# Fitting a minibinder to a charged face of a HEPN domain

How does a small protein grip a surface with few hydrophobic side chains and charges of both signs? The site on this bacterial HEPN domain protein sets a leucine and a threonine among arginines, aspartates and glutamates. A binder that covers such groups displaces their water and must offer something in return.

Target sequence: MAIPSSSDARLFYRCALQRYEEAQILRKACKTTGAVYLAGYGIECILKALIVMAVPEANRSAMIKQFRGSRAHEFEWLRSAYLTNGGARFPRDITRHFTLVNDWSTDLRYTPRTVRDEEADAFLASAIAIINWADRRL

Starting minibinder, 77 residues: HLSKKEKKVKSKEIKAQMDIVIEGKWAVIAFFRAAIARGNGASEEELKEEAKQAAILKRLNKEARDLRKALEAVRLA

Every structure and outcome here is computed, and binding has not been measured.

At the start, binder helix 1 lies against target R96, H97, T99 and L100 and reaches target R116, E118 and E119. Helix 2 runs past target R92, R96, T99, D103 and R113. Each design is compared with its parent, the best design so far. Mutations, and residues not marked as the target's, belong to the binder.

## 1. I36→V

I36→V is expected to give a weaker binder. In the parent, this helix 1 isoleucine rests against target R96 and H97. Valine is one carbon smaller and may fill that space less well, though the mutant cannot be placed reliably enough to tell. I36 stays.

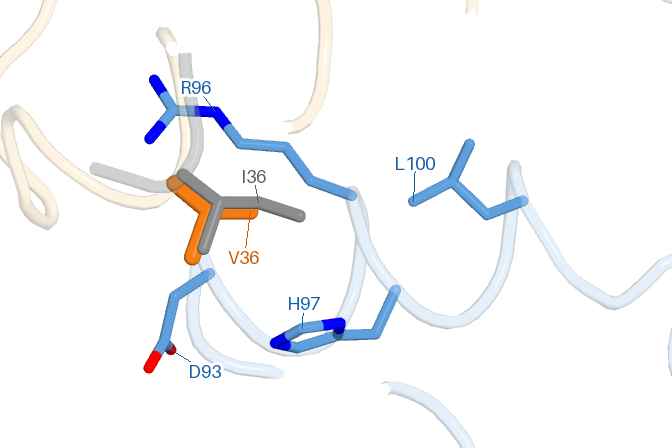
I36→V beside target D93, R96, H97 and L100, with the old side chain gray, the new one orange and target residues blue. Dashes in these pictures mark polar contacts in a single prediction; some don't hold up in repeat predictions, and the text doesn't count them.

## 2. I29→Y and L47→E

With I29→Y and L47→E, predicted binding is about the same. Tyrosine on helix 1 touches target L100 as isoleucine does, while glutamate on helix 2 keeps leucine's contact with target R92 and adds a salt bridge to it. Elsewhere, K25 pairs with target D103 and N40 loses its packing against target D93. The added ion pairs bring no evident net benefit, and the parent is kept.

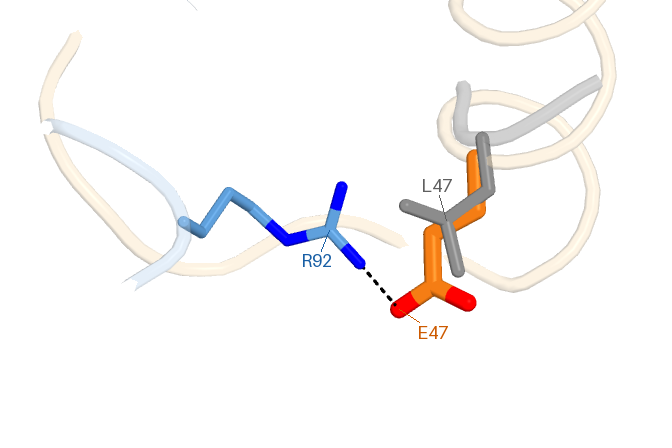
L47→E next to target R92.

## 3. E50→H

A weaker binder is expected from E50→H. The parent's glutamate, on helix 2, forms a salt bridge with target R96. The mutant's placement is uncertain, but a mostly neutral histidine probably cannot replace that attraction. E50 is retained.

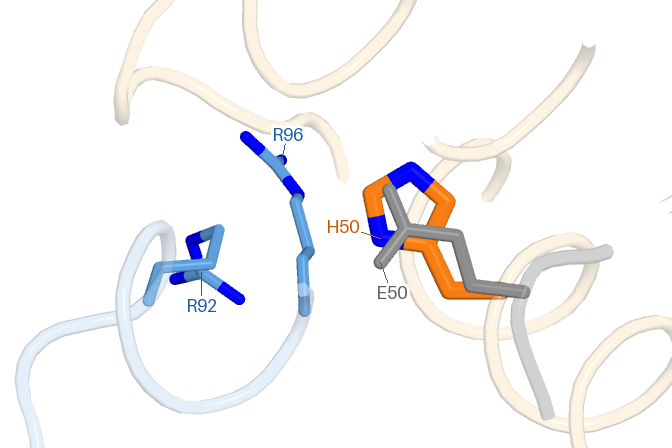
E50→H with target R92 and R96.

## 4. W26→Y and A35→W

Together, W26→Y and A35→W are expected to weaken binding. On the parent's helix 1, W26 lies against target R116, E118 and E119, while A35 touches target R96 and hydrogen-bonds to it through the backbone. No dependable complex emerges for the mutant. Either the smaller ring at 26 or crowding at 35 could be responsible, and neither mutation is kept.

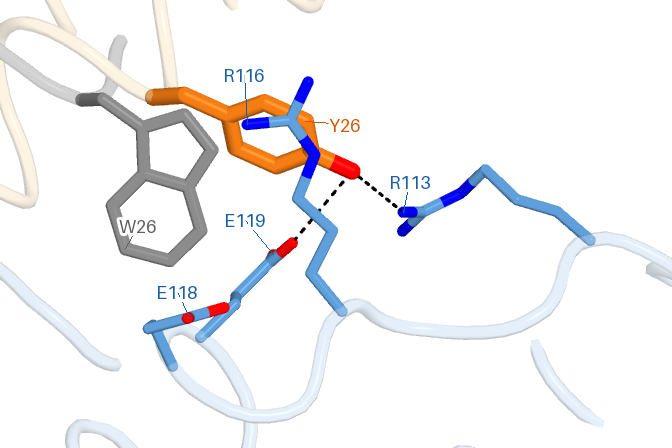
W26→Y among target R113, R116, E118 and E119.

## 5. L57→S and R68→K

The design with L57→S and R68→K is expected to be a weaker binder. On the parent's helix 2, L57 contacts target T99, and R68 sits near the like charge of target R113. Serine gives up nonpolar surface while lysine remains positive, but the new contacts are uncertain and the effects cannot be separated. The parent stands.

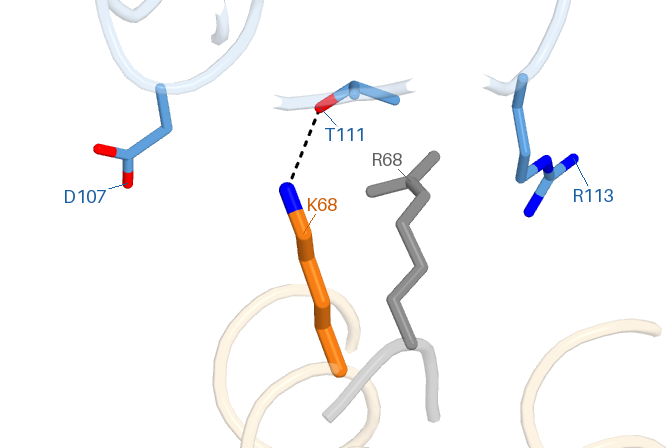
R68→K near target D107, T111 and R113.

## 6. E50→I and L57→H

Combining E50→I with L57→H makes predicted binding much weaker. The acid that pairs with target R96 is gone, and the leucine against target T99 becomes a polar ring. Both changes may contribute, although no trustworthy binding geometry is available to show how. Both are dropped.

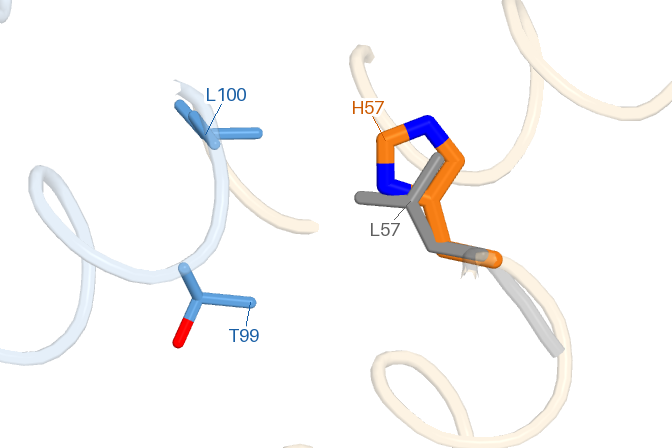
L57→H laid onto the parent's pose, with target T99 and L100.

## 7. I36→Q and A54→S

I36→Q with A54→S is expected to yield a weaker binder. In the parent, I36 meets target R96 and H97, whereas A54 on helix 2 only grazes target T99. The mutant's position is unresolved. A need for isoleucine's nonpolar bulk would fit design 1 too, but the serine may share the blame. The parent is unchanged.

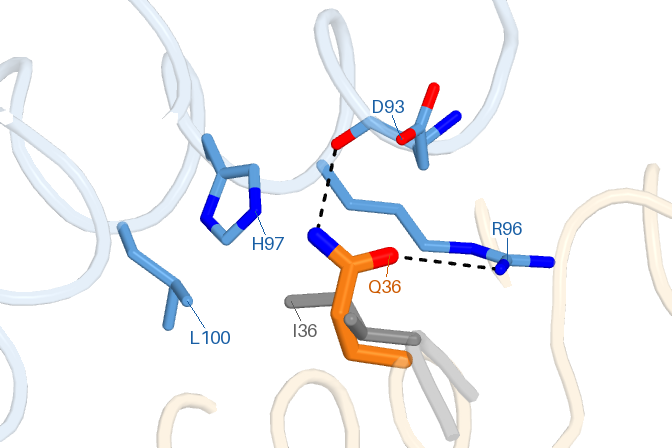
I36→Q facing target D93, R96, H97 and L100.

## 8. I29→V and R65→V

Expected binding hardly changes with I29→V and R65→V. Valine at 29 still reaches target L100. On helix 2, valine at 65 gives up the salt bridge to target D103, and elsewhere W26 loses contact with target R116. That bridge seems dispensable, at least in this combination. Neither valine is carried forward.

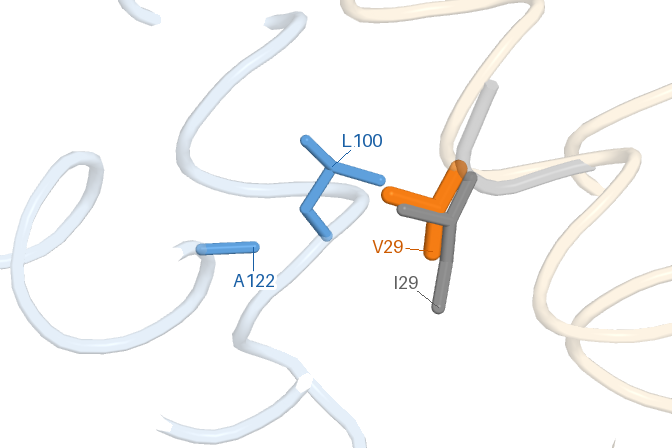
I29→V with target L100 and A122.

## 9. F32→Q

After F32→Q, the design is expected to bind more weakly. The parent's phenyl ring on helix 1 spans target R96, T99 and L100. Flexible, polar glutamine is probably a poorer cover for that patch, though its own contacts cannot be assigned. F32 remains.

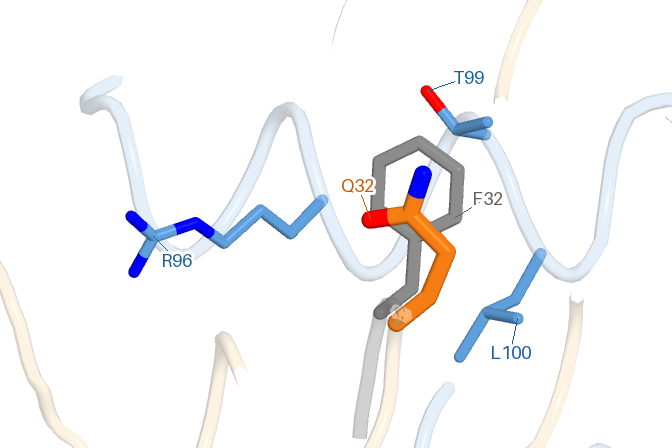
F32→Q beside target R96, T99 and L100.

## 10. A54→Q

A54→Q leaves predicted strength essentially level. Glutamine settles against target T99, which alanine merely brushes. There appears to be room for a longer side chain but little reward for it, so the parent is kept.

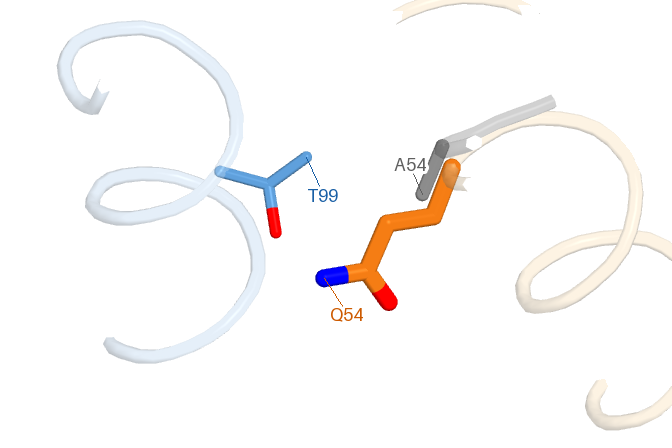
A54→Q next to target T99.

## 11. L57→R

L57→R is expected to produce a much weaker binder. A long, charged side chain replaces the leucine touching target T99, and the complex is no longer predicted with confidence. Serine and histidine here also occur in poorer designs, which suggests a preference for a nonpolar residue. L57 stays.

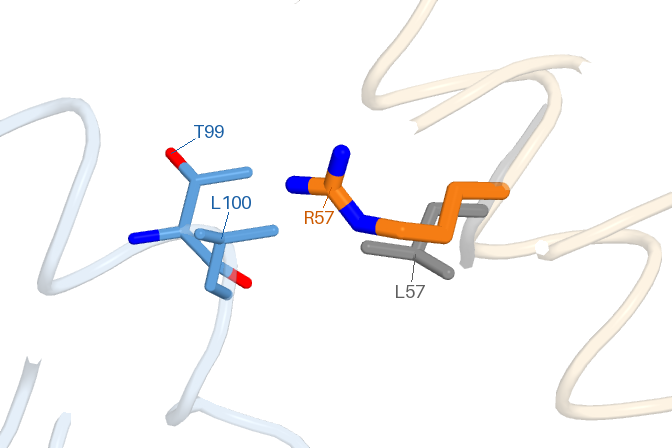
L57→R overlaid on the parent's pose, with target T99 and L100.

## 12. I22→H

I22→H is expected to produce a much stronger binder. On helix 1, isoleucine scarcely reaches target R116, whereas histidine nestles against target R116, E118 and E119 and hydrogen-bonds to them. Its ring can both donate and accept hydrogen bonds, which plausibly suits this cluster of mixed charges.

Salt bridges also appear from D19 to target R116 and from K25 to target E119, and L57 meets target L100. W26 loses contact with target R116, and R68 no longer has its like-charge encounter with target R113. This design becomes the parent.

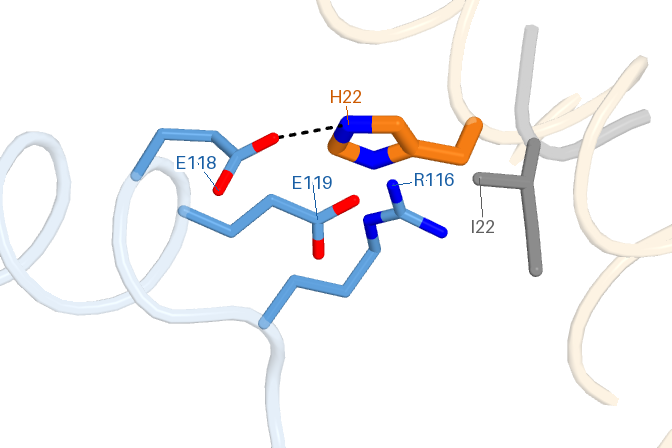
I22→H among target R116, E118 and E119.

## 13. R33→H

A stronger binder is expected from R33→H. Arginine at this helix 1 position only skims target A122, while histidine sits against it. A compact ring may fit that small nonpolar side chain better than a long cation does. H33 joins H22 in the parent.

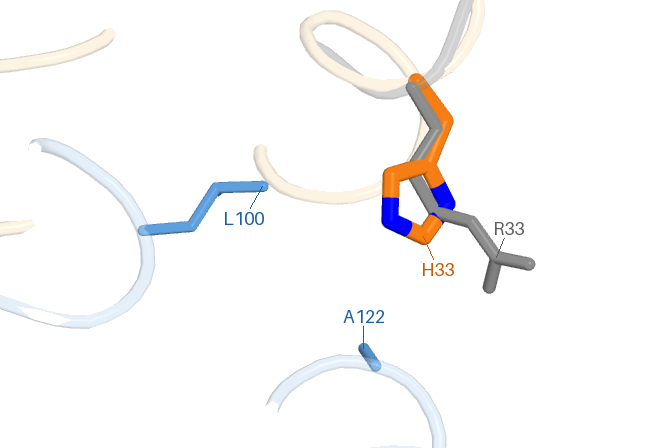
R33→H with target L100 and A122.

## 14. K25→Y and G39→E

With K25→Y and G39→E, the design is expected to be a far weaker binder. Tyrosine on helix 1 touches target E119 but forfeits lysine's salt bridge. In the loop, glutamate loses glycine's backbone hydrogen bond to target R96, perhaps because glycine allows a turn that other residues resist. H22 also loses hold of target E119, while gaining a hydrogen bond to target R116. Either mutation could dominate, and both are discarded.

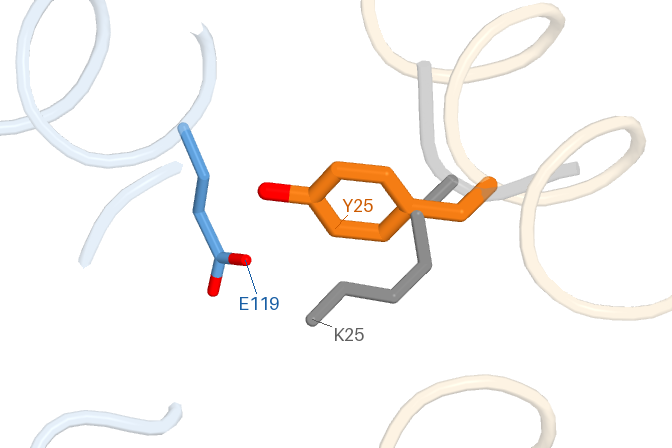
K25→Y beside target E119.

## 15. A64→D and R68→N

The pair A64→D and R68→N is expected to make a stronger binder. Alanine at 64, on helix 2, has no lasting target contact, but aspartate forms a salt bridge with target R113, despite lying near the like charge of target E119. Asparagine keeps arginine's contact with target R113 without the positive charge. Better charge matching is a likely explanation, though the credit cannot be divided. Both mutations enter the parent.

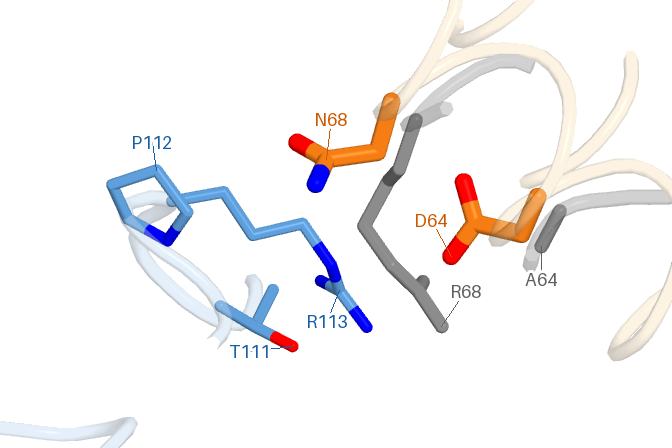
A64→D and R68→N near target T111, P112 and R113.

## 16. E50→R

Predicted binding is much weaker after E50→R. The parent's glutamate lies against target R96 and pairs with its charge. The mutant has no reliable placement, but arginine would presumably turn attraction into repulsion, consistent with the milder loss for histidine. E50 is kept.

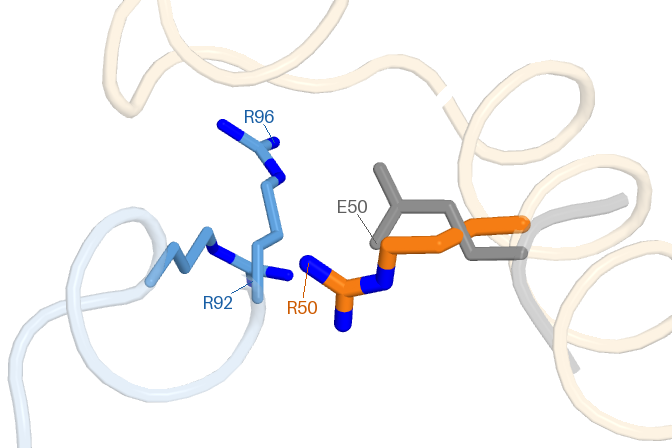
E50→R with target R92 and R96.

## What this target wants from a binder

The best of the series is design 15, which carries I22→H, R33→H, A64→D and R68→N and is expected to be a much stronger binder than the start.

Final sequence: HLSKKEKKVKSKEIKAQMDIVHEGKWAVIAFFHAAIARGNGASEEELKEEAKQAAILKRLNKEDRDLNKALEAVRLA

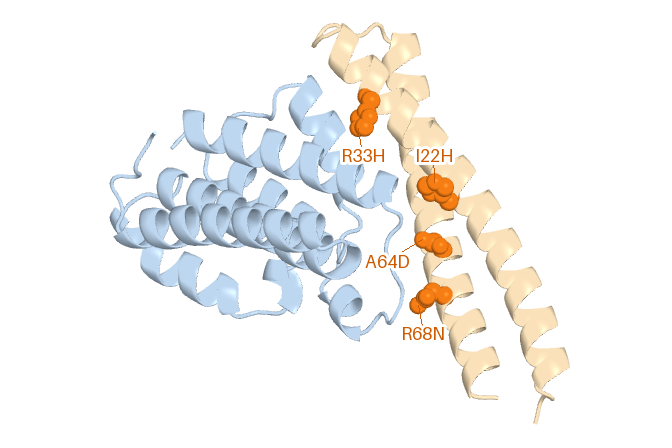
The final complex, with the target pale blue, the binder pale orange and side chains that differ from the start as orange spheres.

The predictions favor nonpolar side chains at F32, I36 and L57, covering the patch around target R96, H97, T99 and L100. They also favor an acid at 50 to pair with target R96. Small A35 and G39 offer backbone hydrogen bonds to that same arginine and seem worth keeping, as do K25 and W26 beside target E119 and E118, although each is changed only alongside another mutation.

The largest predicted gain comes from histidine at 22, a hydrogen-bonding ring facing target R116 and E119. Histidine at 33 against target A122 helps further, as does an acid at 64 combined with a neutral amide at 68 near target R113. Positions 29, 47, 54 and 65 appear tolerant of the substitutions tried.

The predictions argue against shrinking the central nonpolar residues or making them polar, against removing the acid at 50, and especially against placing arginine at 50 or 57.